Client: Which surface of the target, DNA-deoxyinosine glycosylase, does this 68-residue minibinder cover?

Target: MTVNQPKISSFPPVLPENPKVLILGSIPGKKSLEKKQYYGNPRNHFWPIMFRLFEREPVDDYYEKILFIKNHGIALWDTIGACYREGSLDAAITEEEPNNIPHLLGKHPSISLIACNGGKSYTTFKKYFPEIEEDIIKVIKLPSTSPIPGRYTKSFDEKVDAWREILNHI

Starting binder: MTIEELIEQYIAEVAKERNFSDELKEYASAYKDEFLDEYPEGQSPEEAMAAFKVGFEEFIEAYYRLYQ

Predicted starting complex, target first:
């Protein structure tokens, strides 16, 4: 066991009764794992974007956040269910186990949009689930809600504008 | 090779050379996506790579300043 990192596992899906939109990340980040919360890093723009899209007064309580998006027909999950990371070798090699997204979709036929949060989520989705047809369920890539600094990055308002597409499916 | 593939190769080389954390690797991939969306069209691949390298250094420096 001396050379392998612990297995990183994603969270169970958040599912409203009649989900319309499934938002997929790739795998929870360190802060989210520590808190056991979707997008738990306070720097992540996911929750601020959701509040802006639905013109909702921001709240800090996680369970209120979850209830809020569920009331709008939004489900959350990740494309990767588990992965492994070795110390100095981790940059080149990961073992990924995808979540069973086709099974979730079969159980929830009300879902009409899959919105991938960032390029990693989108690329992973296409890699593992090429059989999912876009003529019944639309699959889109949205700019990552990770708070990346620097030149040539989207502003918060530009990200809100891109994420507004999910409103067309609720 | 596409400009995206050249950028991915460059990120991989820098990530290995500088021993990026998992978070920084994730942010670097997101930075690449946003660079490709935001960088003005009509530039040569050489111009795009040069701009990417400058912006990527600024991104790395800002990441460490802001989040470490």
């Amino acid at each position: 066991m001396t050379v392998n990192q612990p297995k990183i596992s994603s969270f169970p899906p958040v599912l409203p009764e009649n989900p319309k939109v499934l938002i997929l990340g790739s795998i929870p980040g360190k802060k989210s794992l520590e808190k056991k919360q979707y997008y738990g890093n306070p720097r992540n723009h996911f929750w601020p974007i959701m509040f802006r899209l639905f013109e909702r007064e921001p709240v800090d309580d996680y369970y209120e956040k979850i209830l809020f998006i569920k009331n709008h027909g939004i489900a959350l999950w990740d494309t990767i269910g588990a992965c492994y990371r070795e110390g100095s070798l981790d940059a080149a090699i990961t073992e990924e186990e995808p979540n069973n997204i086709p099974h979730l979709l079969g159980k929830h036929p009300s879902i009409s949009l899959i919105a991938c949060n960032g390029g990693k989520s989108y690329t992973t989705f296409k890699k593992y689930f090429p059989e999912i047809e876009e003529d019944i369920i639309k699959v889109i890539k949205l700019p990552s809600t990770s708070p990346i600094p620097g030149r040539y990055t989207k502003s918060f308002d530009e990200k809100v504008d891109a994420w507004r597409e999910i409103l067309n499916h609720i | 090779m596409t400009i995206e593939e050249l950028i991915e190769q460059y990120i991989a080389e820098v990530a290995k050379e500088r021993n990026f954390s998992d978070e920084l690797k994730e942010y670097a991939s997101a930075y690449k996506d946003e660079f490709l969306d935001e960088y003005p069209e009509g530039q040569s691949p050489e111009e795009a790579m040069a701009a990417f390298k400058v912006g990527f250094e600024e991104f790395i420096e800002a990441y460490y300043r802001l989040y470490q």

Consultant: Mainly the target loop from Ser146 to Lys154. Binder helices 2 and 3 lie against its Pro147, Ile148, Pro149 and Tyr152, while acidic binder residues pair with nearby arginines and lysines. Every structure and binding outcome here is a computed prediction, not a measurement.

Client: With the starting binder as the incumbent, what do the replacements Lys25Tyr and Ala62Ile do?

Consultant: They are predicted to be damaging. On helix 2, Tyr25 rests against target Asp90, which the lysine only grazed. On helix 3, Ile62 keeps alanine's contact with target Pro149, but binder Leu66 loses that proline, perhaps through crowding.

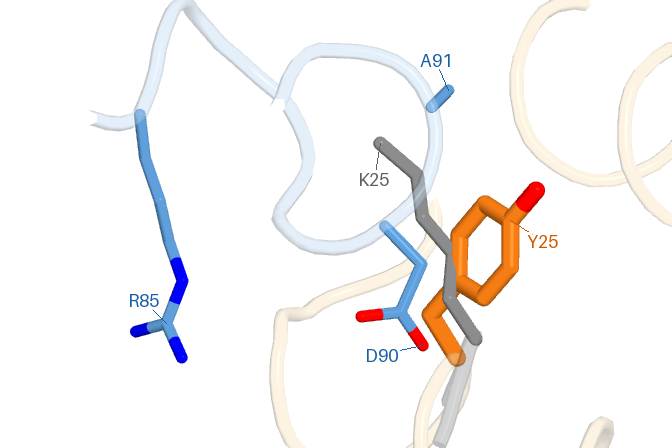
Lys25Tyr, with the old side chain gray, the new one orange, and target Arg85, Asp90 and Ala91 blue. Throughout, dashed lines are the polar contacts of just the one model drawn; the text follows the consensus of the predictions, so the two can differ.

Client: And Phe59Leu with Tyr67Lys?

Consultant: That pair is predicted to be severely damaging. These helix 3 rings covered target Arg43 and Pro147 through Pro149. The mutant cannot be placed reliably, so its contacts are unknown, though losing both rings plausibly removes an anchor.

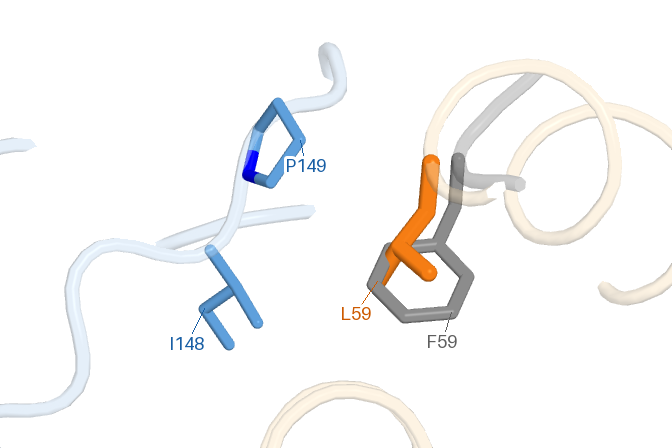
Phe59Leu beside target Ile148 and Pro149.

Client: What about Ser21Trp and Asp37Trp?

Consultant: The prediction is that they are damaging. Binder loop position 21 stays out of contact. Asp37 only brushed target Lys154, whereas Trp37 lies against target Tyr122 and Lys141. The binder shifts, losing Tyr31's hydrogen bond to the target Arg151 backbone.

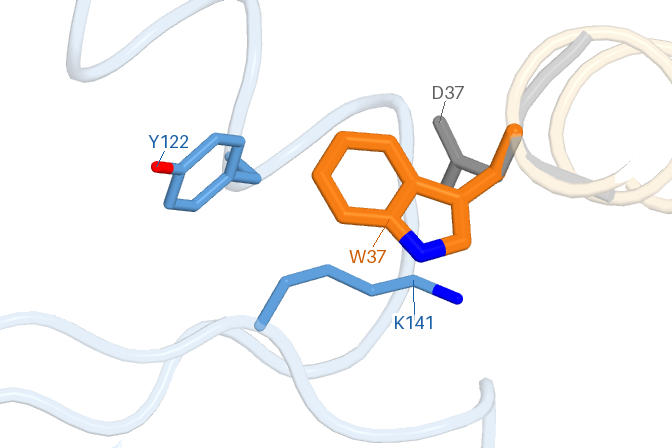
Asp37Trp near target Tyr122 and Lys141, with the old binder laid onto the new pose.

Client: How do Asp37Gln and Tyr67Glu fare?

Consultant: They are predicted to be highly damaging. Gln37 gains a hydrogen bond to target Lys154, but Glu67 gives up the tyrosine's packing against target Arg43 and Pro147 and its bond to the Pro147 backbone. That loss seems the likelier cause.

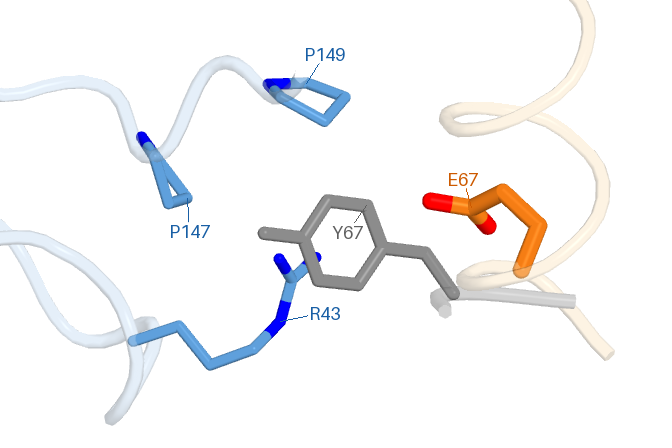
Tyr67Glu with target Arg43, Pro147 and Pro149.

Client: Glu26Met with Asp37Gly?

Consultant: This mutant's changes are predicted to be very damaging. Both positions lose only marginal contacts, with target Ser146 and Lys154 respectively, which explains little. Glycine may loosen helix 2, where Asp33 loses its bond to the target Gly119 backbone.

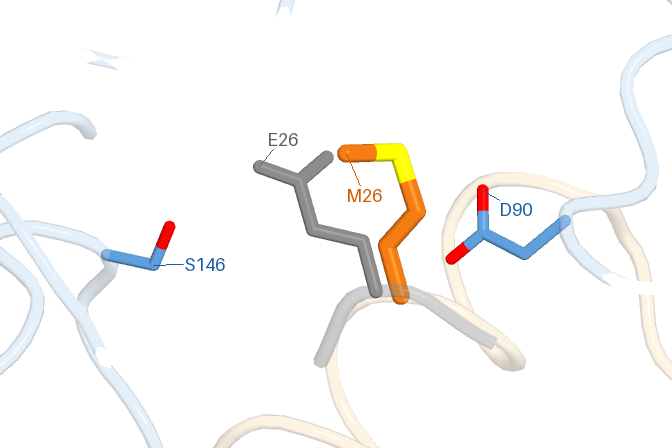
Glu26Met near target Asp90 and Ser146.

Client: What comes of Asp33Tyr and Phe59Met?

Consultant: Together they are predicted to be advantageous, and this mutant becomes the incumbent. Tyr33 trades a backbone hydrogen bond for packing against target Gly119 and Lys120, a surface that may suit a flat ring. Met59 preserves the hydrophobic contact with target Ile148 and Pro149. Elsewhere, binder Lys25 settles against target Ser88 and Leu89. Neither replacement can be credited alone.

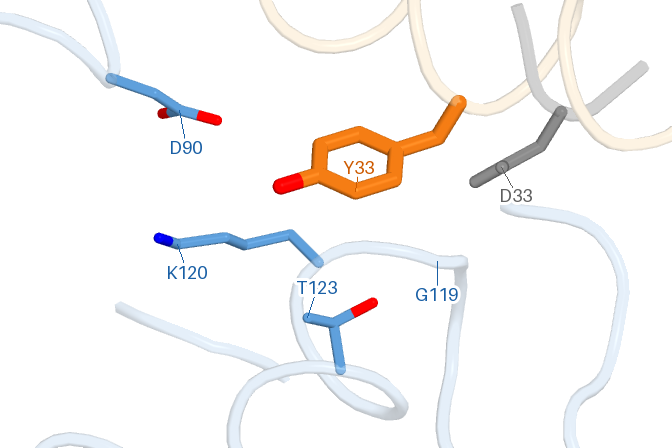
Asp33Tyr among target Asp90, Gly119, Lys120 and Thr123.

Client: On that incumbent, what about Glu23Gln and Ser29Tyr?

Consultant: They are predicted to be severely damaging. Neutral Gln23 loses the salt bridge to target Arg43. Ser29 nestled against target Asp90 and bonded to its backbone, whereas Tyr29 hardly reaches it, possibly being too bulky to fit.

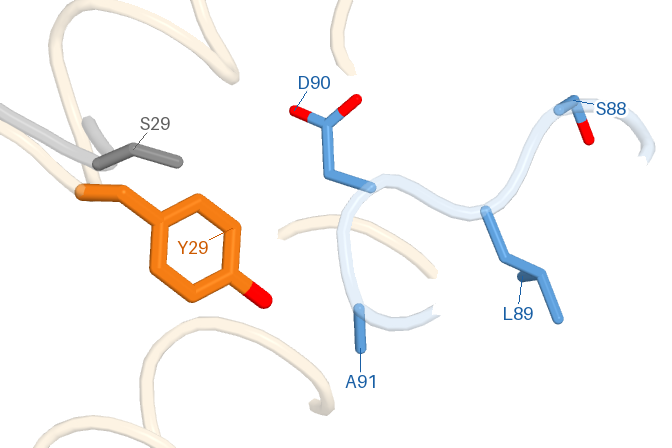
Ser29Tyr alongside target Ser88, Leu89, Asp90 and Ala91.

Client: And Tyr31Gln with Tyr67Ile?

Consultant: A damaging effect is predicted. Gln31 still meets target Ile148 but loses Thr153 and the bond to the Arg151 backbone. Ile67 keeps none of the tyrosine's contacts with target Arg43, Pro147 and Pro149, suggesting that hydrophobicity alone is insufficient there.

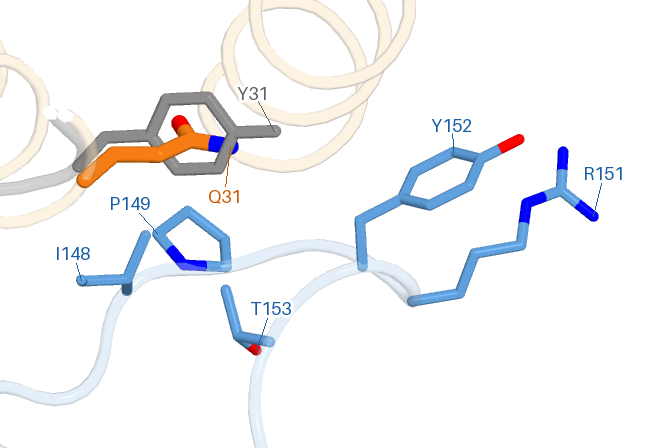
Tyr31Gln with target Ile148, Arg151 and Thr153.

Client: How about Tyr31Ile and Phe35Glu?

Consultant: These too are predicted to be damaging. Ile31 retains only target Ile148. Charged Glu35 scarcely meets target Tyr152, which the phenylalanine packed against, and binder Glu38 and Tyr39 also lose that ring.

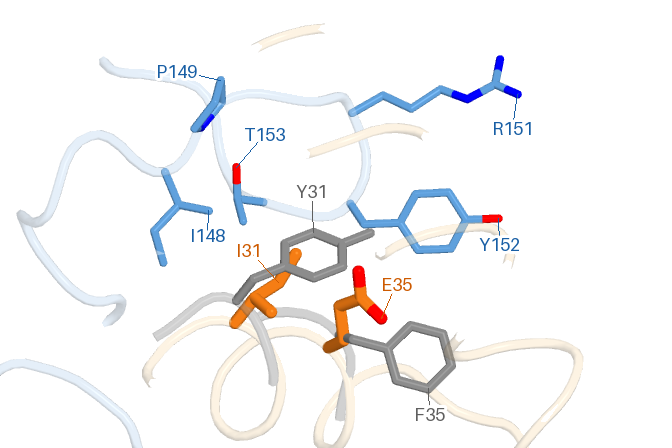
Tyr31Ile and Phe35Glu near target Ile148, Arg151, Tyr152 and Thr153.

Client: What do Glu8Asp and Lys25Gln do?

Consultant: They are predicted to be advantageous, and both pass into the new incumbent. On helix 1, Asp8 touches target Ala91, where glutamate had no lasting contact. Gln25 keeps the packing against target Ser88 and Leu89 and adds hydrogen bonds to their backbone. An amide suits exposed loop backbone, though either replacement could supply the gain.

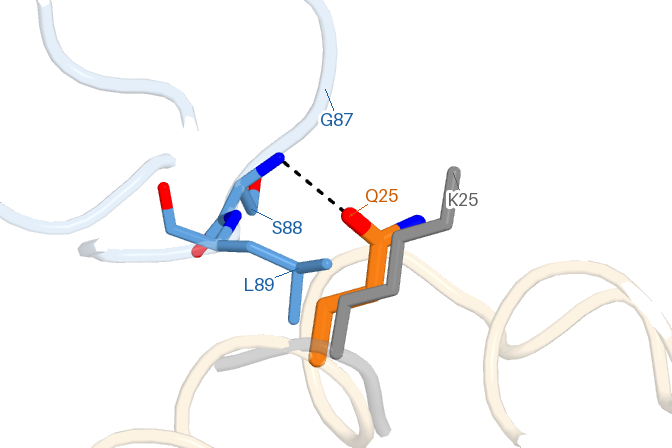
Lys25Gln beside target Gly87, Ser88 and Leu89.

Client: Gln9Lys with Ser29Asn?

Consultant: They are predicted to be tolerated but neutral, so the incumbent stays. Binder position 9 remains off the interface. Asn29 keeps serine's hold on target Asp90 and adds Ser88 and Leu89, but losses elsewhere, including binder Ala15 against target Leu89, may offset that.

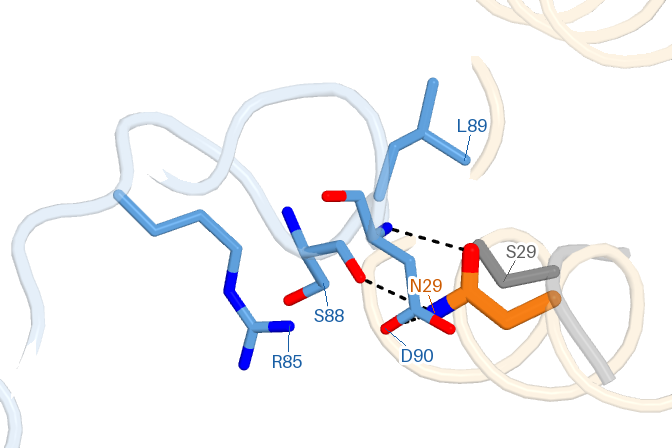
Ser29Asn with target Arg85, Ser88, Leu89 and Asp90.

Client: What happens with Glu23Lys and Glu38Lys?

Consultant: Reversing both charges is predicted to be damaging. Glu23 paired with target Arg43, and Glu38 with target Lys154. Each salt bridge gives way to neighbouring positive charges that presumably repel, although Lys38 still leans on target Tyr152.

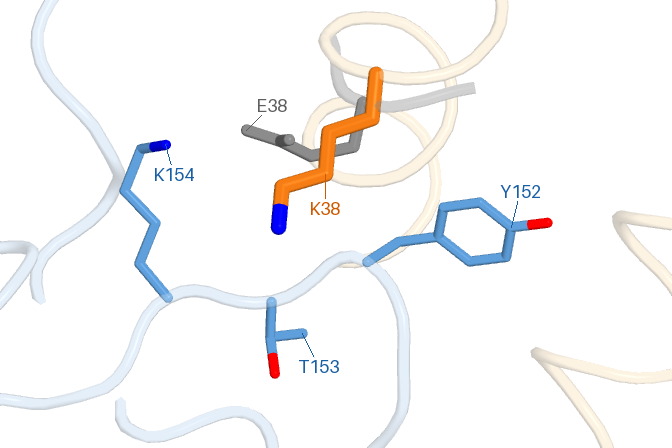
Glu38Lys near target Tyr152, Thr153 and Lys154.

Client: And Tyr27Asp with Tyr33Asp?

Consultant: The combination is predicted to be damaging. Asp27 gains a salt bridge to target Arg43 and keeps Ile148, but loses Pro147. Asp33 swaps packing against target Lys120 for a backbone bond and sits near target Asp90, where like charges may exact a cost.

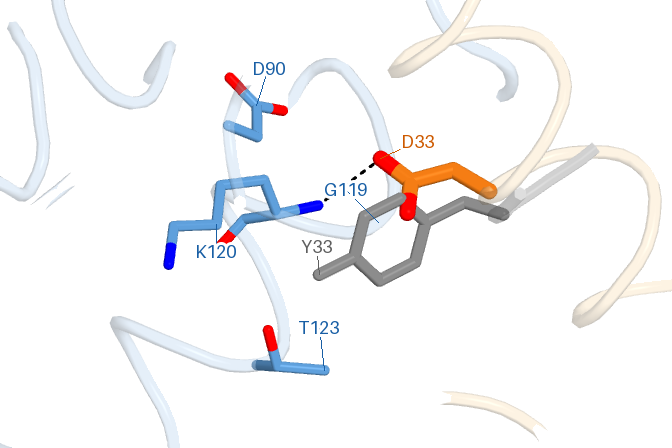
Tyr33Asp among target Asp90, Gly119, Lys120 and Thr123.

Client: How does the mutant with Ser29Asn and Gly55Ala compare?

Consultant: Its replacements are predicted to be tolerated, with essentially no change, and neither is kept. Asn29 again adds target Ser88 and Leu89, and Ala55 on helix 3 reaches target Tyr152, which glycine did not. Binder Ala15 and Glu26 lose packing, so contacts may simply be traded.

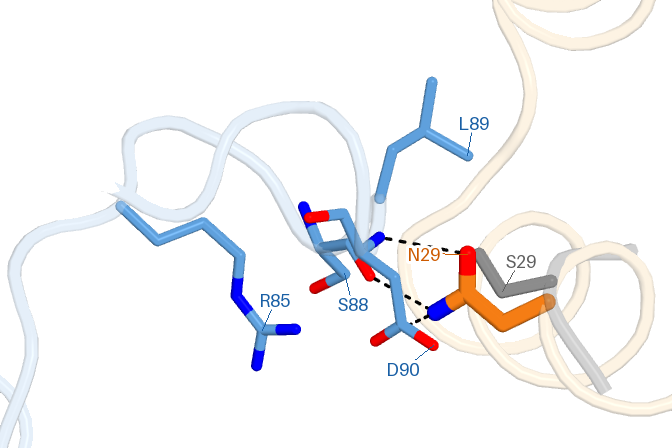
Ser29Asn beside target Arg85, Ser88, Leu89 and Asp90.

Client: What about Gln25Tyr and Ser29Asp?

Consultant: They come out as damaging in the prediction. Tyr25 touches target Leu89 without glutamine's backbone bonds. Asp29 leaves target Asp90 for a salt bridge with target Lys120, which apparently does not repay the lost grip on that loop.

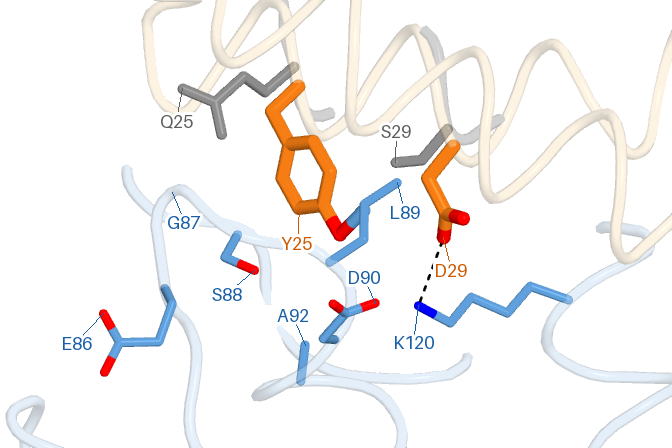
Gln25Tyr and Ser29Asp with target Ser88, Leu89, Asp90 and Lys120.

Client: And Gln25Arg with Met59Ala?

Consultant: That pair is predicted to be damaging. Arg25 lies along target Gly87 through Leu89 but lacks the backbone bonds. Ala59 loses target Ile148 and only skims Pro149, probably being too short to cover them.

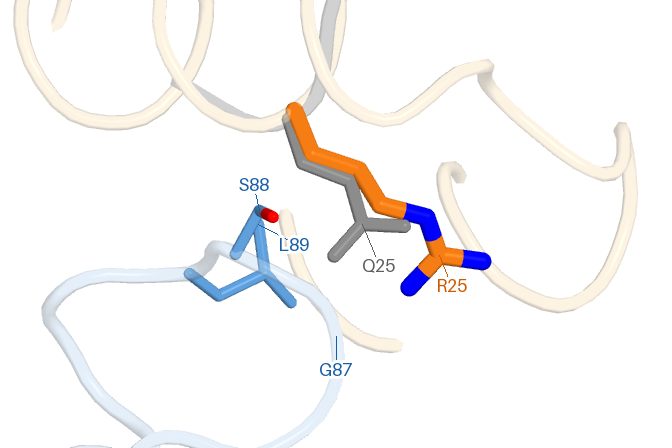
Gln25Arg alongside target Gly87, Ser88 and Leu89.

Client: Which design is best overall?

Consultant: The incumbent carrying Glu8Asp, Lys25Gln, Asp33Tyr and Phe59Met. Together these are predicted to be strongly advantageous over the start, with a confidently modelled interface.

Its sequence: MTIEELIDQYIAEVAKERNFSDELQEYASAYKYEFLDEYPEGQSPEEAMAAFKVGFEEMIEAYYRLYQ

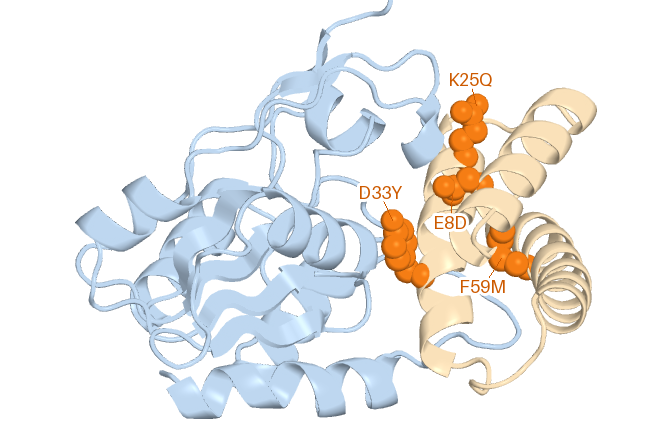
The final complex, with the target pale blue, the binder pale orange and side chains differing from the start as orange spheres.

Client: So what does this target want from a binder?

Consultant: The predictions favor aromatic or sizeable hydrophobic side chains around the target loop from Pro147 to Thr153: binder Tyr27, Tyr31, Phe35, Met59 and Tyr67, with Tyr31 and Tyr67 also bonding to its backbone. Against target Ser88 through Asp90, they favor neutral hydrogen bonders: glutamine at binder position 25 and serine or asparagine at 29. They also favor binder Tyr33 over target Gly119 and Lys120, and acids at binder positions 23 and 38 facing target Arg43 and Lys154.

Because replacements come in pairs, individual preferences remain inferences. Still, the predictions argue against removing those rings at 27, 31, 35 or 67, reversing those acids, shrinking position 59, putting tyrosine at 25 or 29, or introducing glycine into helix 2.